The target was the 14 kDa subunit B of replication protein A from Pentapetalae, with the sequence: MDTSSPAAFVNGALLRRYIGQKVRAVVQVIRSDIGSVTGKSSDDQQIVVKGSPPPSLTTYLEVIGIAESENTIRAEVWTNFGDNFDAQNYNELCKLANGEFRHMFI

The starting binder was a 124-residue nanobody, with the sequence: EVQLLESGGGLVQPGGSLRLSCAASGFFFFVFSMSWVRQAPGKGPEWVSGIRALTGTTYYARSVEGRFTISRDNSKNTLYLQMNSLRAEDTAVYYCAKSRDPFGRPGMEAIDHRGQGTLVTVSS

Predicted complex (target, then binder):
Amino acid sequence: MDTSSPAAFVNGALLRRYIGQKVRAVVQVIRSDIGSVTGKSSDDQQIVVKGSPPPSLTTYLEVIGIAESENTIRAEVWTNFGDNFDAQNYNELCKLANGEFRHMFI
Amino acid sequence: EVQLLESGGGLVQPGGSLRLSCAASGFFFFVFSMSWVRQAPGKGPEWVSGIRALTGTTYYARSVEGRFTISRDNSKNTLYLQMNSLRAEDTAVYYCAKSRDPFGRPGMEAIDHRGQGTLVTVSS
């Protein structure tokens, strides 16, 4: 498996810092279209996830992929997380992972 | 500096219940998935149950499913295992265990730390 760069934990506000890089985000699915999923990030920003999603989606979806813009991710891995997700603590995780304690998340 | 301290073990009759607790410190508890692992006398360790960080998704070994309930309280940095309908084969030292990777799926292969354990004896 190619892991030359670990996927950075991001929410909507952080995505712009990782354009061109591998990221990990969780979205609440708003709608699923052919070739994309539109969702709401843990900090309430709209994100379009490009790719072919699983045949059925739960409310919360983890995506690992390449950030293509401040609001788009090209998916490599999709994971259904079910209907429960602690978005507030996910945002705190993102702050830790992208700040002083980054070394604990690599 | 990671510390996991289990408590709540004891002697109980078959069909009885116990609630195990694990006090965690030295790491950001809410970030990491947690597990219970047990080791019966003369046997290798057996993964019993796990709970995923942030989603709260619970996982159970088939041998305990329907009888044990894992839970966590992030405000108290505490992991719990409610054990009901205990059987003689549940006799073991029970270990609280921390997953290595943030927000990762729990499982035996994911564990990087465990505590000293608490003994549960189920005897008629």

The site was largely hydrophobic. It included a helical stretch of the target bearing Asn89, Tyr90, Glu92, Leu93 and Leu96, the C-terminal residues Phe101, Met104 and Phe105, and an aromatic group formed by Phe9, Phe81 and Phe85. The nanobody met this surface with all three of its binding loops, CDR1, CDR2 and CDR3. Residues are numbered sequentially along each chain, without an antibody numbering scheme.

All structures and effects on binding were computed, and are plausible estimates rather than measurements. Each mutation was made in the binder, starting from the best design so far, and was judged against that design.

## Trial 1: Alanine at position 31

The first mutation put alanine in place of Val31, a CDR1 residue that rested against target Leu93 and Phe105. The variant's predicted affinity increased, and it became the best design so far. Ala31 only grazed those residues, but binder Phe28 and Phe32 both gained contact with target Phe105. The smaller side chain probably let its aromatic neighbours settle closer to the target.

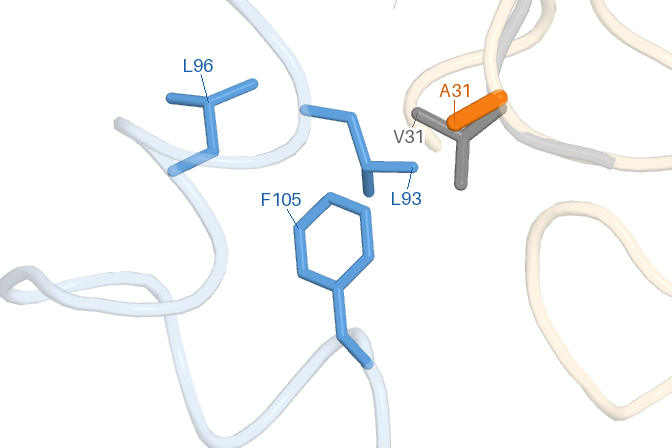
Alanine (orange) in place of Val31 (gray), with target Leu93, Leu96 and Phe105 (blue). Dashes in these pictures mark polar contacts in a single prediction; the text counts only contacts that most of the models share.

## Trial 2: Leucine at position 100

Leucine was tried in place of Arg100, a CDR3 residue with no consistent target contact. The mutation had an essentially neutral influence on predicted binding and was not kept. Leucine found no steady partner either, which may explain the indifference. Elsewhere, binder Ala31 gained contact with target Leu93, while binder Phe103 lost target Phe9.

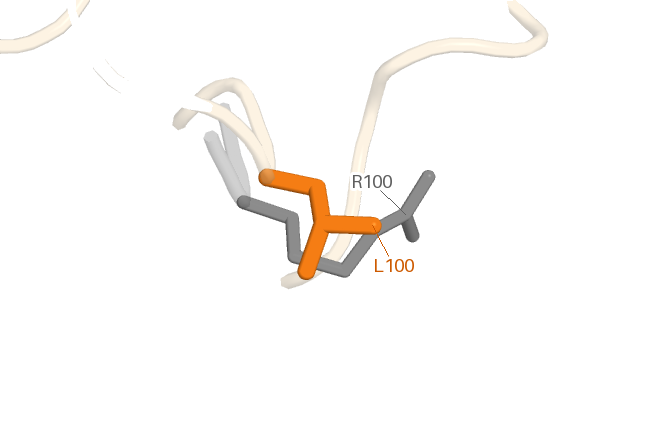
Leucine in place of Arg100, with no target residue near enough to be drawn.

## Trial 3: Tryptophan at position 103

Tryptophan was put in place of Phe103, through which CDR3 touched target Phe9, Val26, Phe81, Phe85 and Tyr90. The prediction was far worse, and the mutation was dropped. Trp103 formed a hydrogen bond to target Glu62 and kept the old contacts except Tyr90, but binder Leu54 and Thr55 parted from target Phe85 and Phe81, respectively. The larger ring seemingly disturbed the packing of CDR2, at a cost the hydrogen bond did not repay.

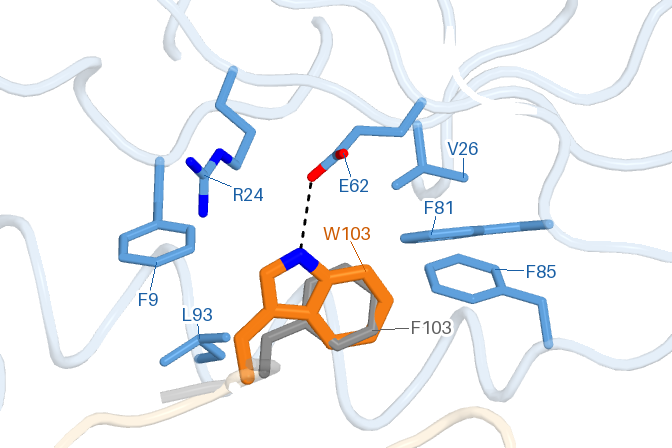
Tryptophan in place of Phe103, among target residues including Phe9, Val26, Glu62, Phe81 and Phe85.

## Trial 4: Glycine at position 30

Glycine went in place of Phe30, a CDR1 residue lying along the target helix at Asn89, Glu92, Leu93 and Leu96. In this binder, the mutation was a large setback for predicted binding and was discarded. Gly30 kept only a glancing contact with target Asn89. Binder Phe28 shifted onto target Asn89 and Glu92, leaving Phe101, Met104 and Phe105. Removing the ring thus appeared both to uncover the helix and to rearrange the loop.

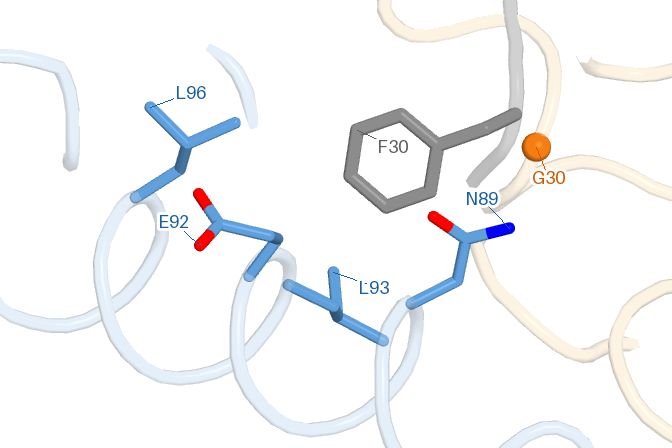
Glycine in place of Phe30, with target Asn89, Glu92, Leu93 and Leu96.

## Trial 5: Threonine at position 30

Threonine was next put in place of Phe30, the ring that covered the target helix from Asn89 to Leu96. Predicted affinity decreased sharply, and phenylalanine stayed. The variant could not be placed on the target with confidence, so its contacts were unknown. A short, branched, polar side chain presumably could not span the same surface.

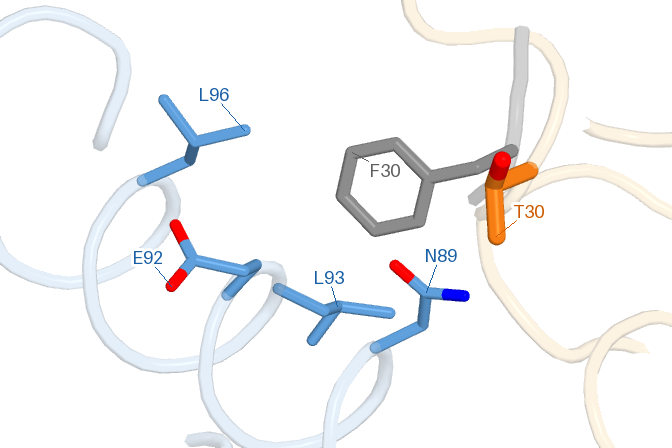
Threonine in place of Phe30, with target Asn89, Glu92, Leu93 and Leu96.

## Trial 6: Phenylalanine at position 31

Phenylalanine was tried in place of Ala31, which lightly brushed target Leu93 and Phe105. This CDR1 mutation was predicted to disfavor binding strongly and was not retained. No reliable bound arrangement emerged. Since alanine had already outperformed valine, the likeliest explanation was a lack of room for a bulky group, however hydrophobic the surroundings.

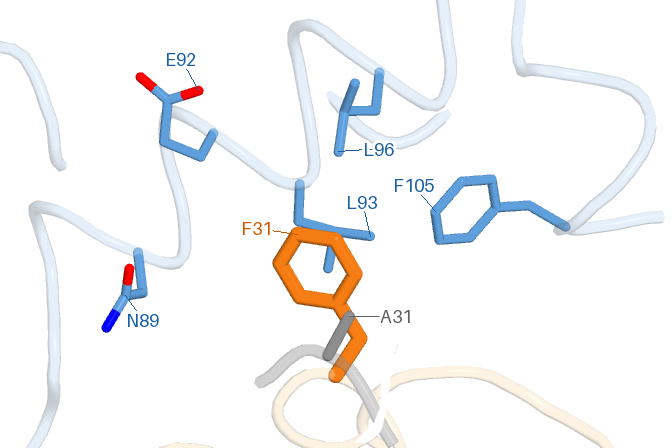
Phenylalanine in place of Ala31, with target Asn89, Glu92, Leu93, Leu96 and Phe105.

## Trial 7: Phenylalanine at position 26

Phenylalanine was put in place of Gly26, a CDR1 residue that just reached target Met104. The prediction showed little difference, and glycine was kept. Phe26 made the same marginal contact, suggesting that the position lay too far toward the rim for a ring to add useful packing.

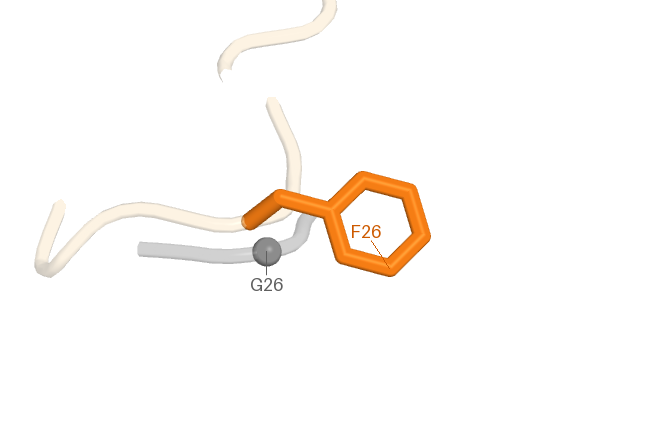
Phenylalanine in place of Gly26, with no target residue near enough to be drawn.

## Trial 8: Asparagine at position 54

Asparagine went in place of Leu54, a CDR2 residue that nestled against target Phe85, Asp86, Asn89 and Tyr90 and shared a backbone-to-backbone hydrogen bond with Asp86. Its introduction was a severe setback for modelled binding, and leucine remained. The complex was too uncertain for contacts to be assigned. Asparagine resembles leucine in size, so the loss probably reflected the cost of burying a polar amide beside the target's aromatic rings.

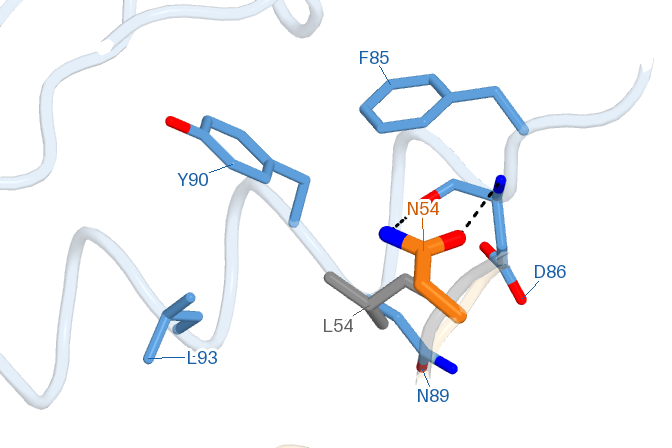
Asparagine in place of Leu54, with target Phe85, Asp86, Asn89, Tyr90 and Leu93.

## Trial 9: Glutamine at position 28

Glutamine was tried in place of Phe28, the CDR1 ring that lay against target Leu96, Phe101, Met104 and Phe105. The variant's computed affinity decreased, and it was set aside. Gln28 retained only Leu96, and binder Phe32 also lost target Phe105. A flexible polar chain was apparently a poor substitute for a broad nonpolar face on this patch.

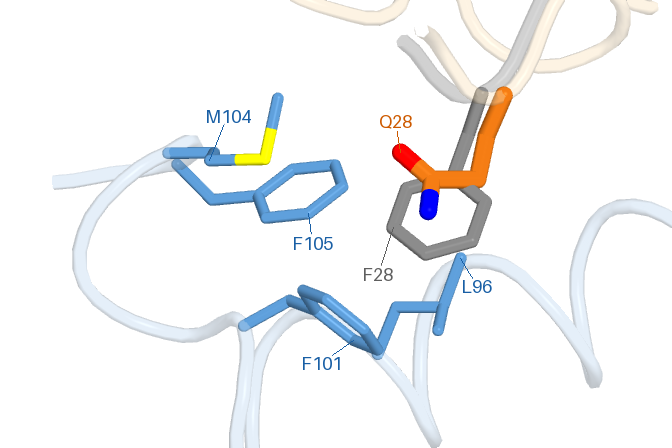
Glutamine in place of Phe28, with target Leu96, Phe101, Met104 and Phe105.

## Trial 10: Serine at position 31

Serine was put in place of Ala31, which sat just within reach of target Leu93 and Phe105. The predicted influence on binding was about neutral, so alanine was carried forward. Ser31 touched both residues more fully, without evident benefit. Together with valine and phenylalanine, this suggested that small size mattered more here than polarity.

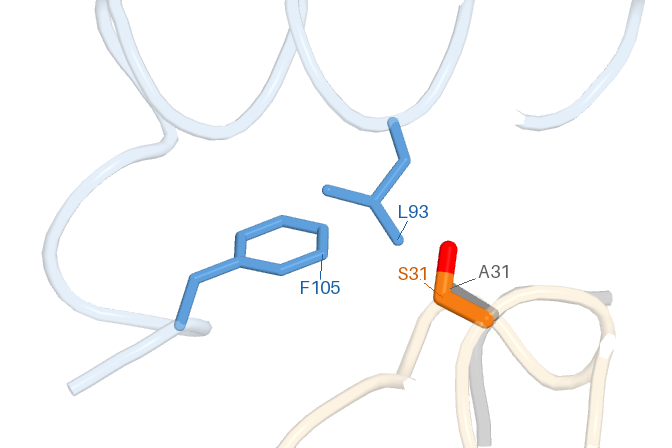
Serine in place of Ala31, with target Leu93 and Phe105.

## Trial 11: Glutamine at position 102

Glutamine went in place of Pro102, a CDR3 residue in contact with target Phe9 and Phe105. The predicted result was worse, and the mutation was not kept. Gln102 preserved both contacts, and binder Phe103 gained target Leu93. However, binder Phe32, Arg52 and Leu54 lost their packing against target Phe105, Phe81 and Asp86, respectively. Accommodating the longer side chain may have loosened the other loops.

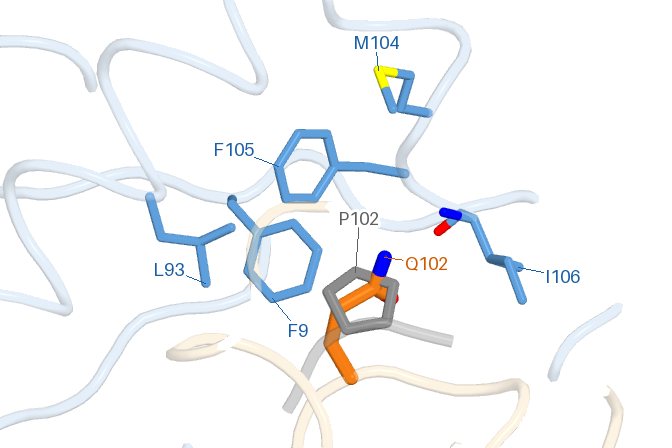
Glutamine in place of Pro102, with target Phe9, Leu93, Met104, Phe105 and Ile106.

## Trial 12: Tyrosine at position 30

Tyrosine in place of Phe30 added a hydroxyl to the ring that met target Asn89, Glu92, Leu93 and Leu96. In this binder it was a major setback for predicted binding and was rejected. No dependable model of the complex was obtained. Possibly the hydroxyl found neither space nor a hydrogen-bonding partner against the helix.

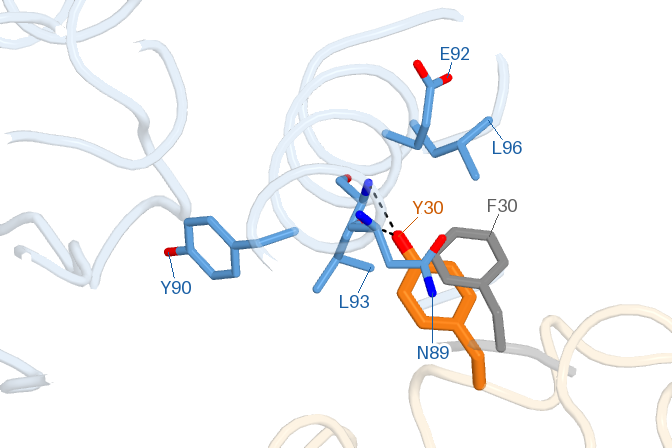
Tyrosine in place of Phe30, with target Asn89, Tyr90, Glu92, Leu93 and Leu96.

## Trial 13: Histidine at position 30

Histidine was put in place of Phe30, which contacted that same helical face around target Leu93. Expected affinity fell steeply, and phenylalanine again stayed. The binder's position on the target was unresolved. Histidine is smaller and more polar than phenylalanine, and its result, alongside those for glycine, threonine and tyrosine, implied a need for a closely fitting nonpolar ring.

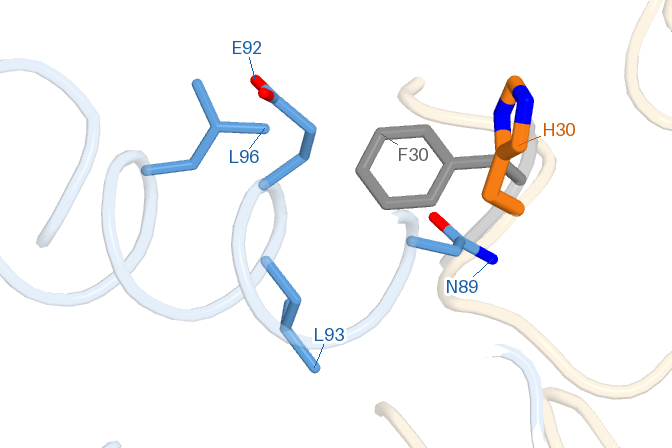
Histidine in place of Phe30, with target Asn89, Glu92, Leu93 and Leu96.

## Trial 14: Alanine at position 102

Alanine was tried in place of Pro102, which leaned on target Phe9 and Phe105. This CDR3 mutation was predicted to favor binding, and it joined Ala31 in the best design so far. Ala102 touched the same residues, so the contacts did not explain the gain. Alanine may have relieved proline's backbone constraint without bringing the length and polarity of glutamine.

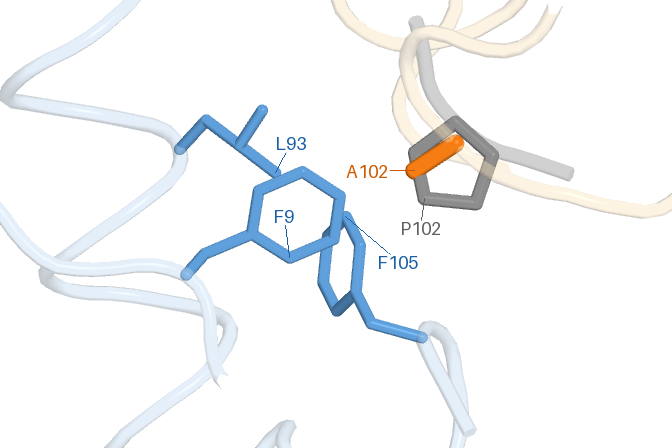
Alanine in place of Pro102, with target Phe9, Leu93 and Phe105.

## Trial 15: Asparagine at position 28

Asparagine went in place of Phe28, the partner of target Leu96, Phe101, Met104 and Phe105. The prediction was much worse, and the variant was dropped. Like glutamine before it, Asn28 held on to Leu96 alone. Both amides seemed to lack the nonpolar surface needed to engage the target's C-terminal residues.

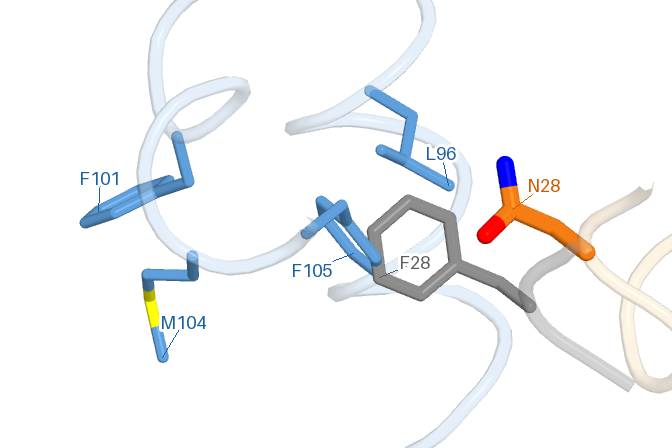
Asparagine in place of Phe28, with target Leu96, Phe101, Met104 and Phe105.

## Trial 16: Arginine at position 54

Arginine was put in place of Leu54, which touched target Phe85, Asp86, Asn89 and Tyr90 and was hydrogen-bonded to the Asp86 backbone. Introducing it set predicted binding back greatly, and leucine was retained. The variant had no trustworthy binding orientation, and hence gave no evidence of a salt bridge to target Asp86. As with asparagine, a polar group was probably ill suited to the space leucine had filled, and arginine added length and charge.

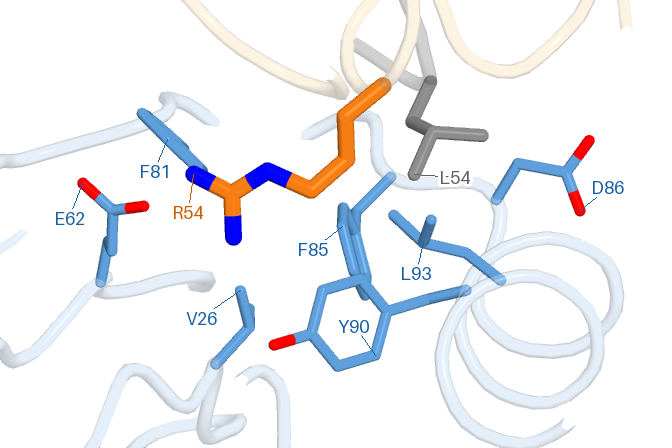
Arginine in place of Leu54, overlaid on the earlier design's pose, with target residues including Glu62, Phe81, Phe85, Asp86 and Tyr90.

## Trial 17: Isoleucine at position 103

Isoleucine was tried in place of Phe103, the CDR3 ring that contacted target Phe9, Val26, Phe81, Phe85 and Tyr90. The variant's predicted affinity increased greatly, and the mutation was kept. Ile103 retained only Phe9 and Phe81, while binder Ala31 came to rest against target Leu93. These contacts did not by themselves account for so large a gain. The order of isoleucine above phenylalanine above tryptophan suggested that a more compact hydrophobic group let the whole interface seat better.

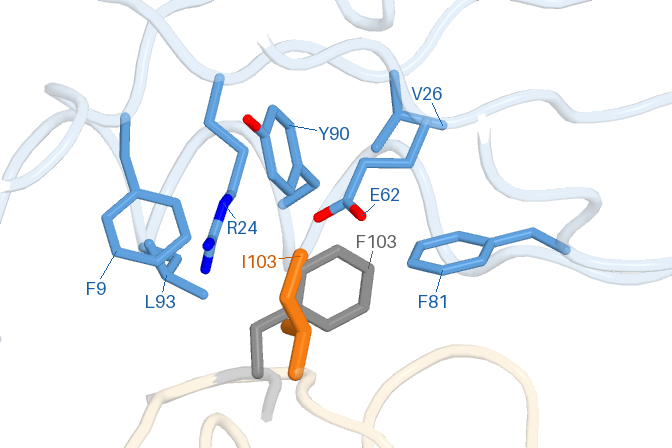
Isoleucine in place of Phe103, among target residues including Phe9, Val26, Phe81, Tyr90 and Leu93.

## The resulting design and the target's preferences

The best design overall carried alanine in place of Val31, alanine in place of Pro102 and isoleucine in place of Phe103. It was predicted to bind far better than the starting nanobody, with a confidently modelled interface.

Its sequence was: EVQLLESGGGLVQPGGSLRLSCAASGFFFFAFSMSWVRQAPGKGPEWVSGIRALTGTTYYARSVEGRFTISRDNSKNTLYLQMNSLRAEDTAVYYCAKSRDAIGRPGMEAIDHRGQGTLVTVSS

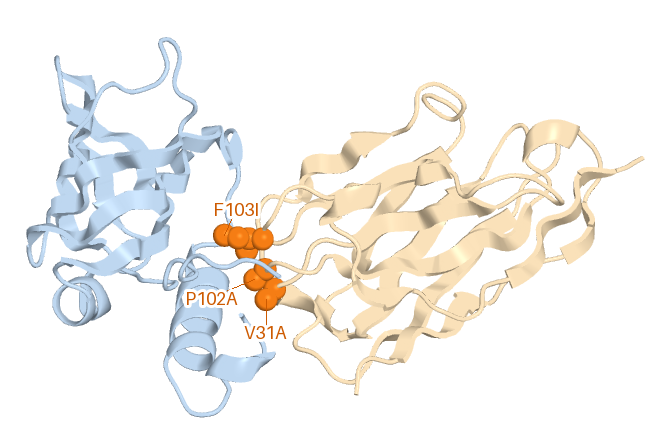
The whole final complex, with the target in pale blue, the binder in pale orange and the side chains that differ from the start as orange spheres.

The predictions favored a hydrophobic interface carried by binder positions 28, 30, 54 and 103. Phenylalanine was preferred at 28, against target Leu96, Phe101, Met104 and Phe105, and at 30, along the helix from Asn89 to Leu96. Leucine was preferred at 54, beside target Phe85 and Tyr90, with its backbone bonded to Asp86. At 103, isoleucine suited target Phe9 and Phe81 better than either aromatic residue. Next to these anchors, the predictions favored small side chains: alanine or serine at 31 and alanine at 102. Binder Phe32, Arg52 and Thr55 also made contacts but were not varied, and the single mutations at 26 and 100 made little difference.

The predictions argued against polar or charged replacements at 28 and 54, against every alternative tried at 30, even tyrosine, and against added bulk at 31, 102 and 103. On this surface, a side chain of fitting size appeared to matter more than an extra contact or hydrogen bond.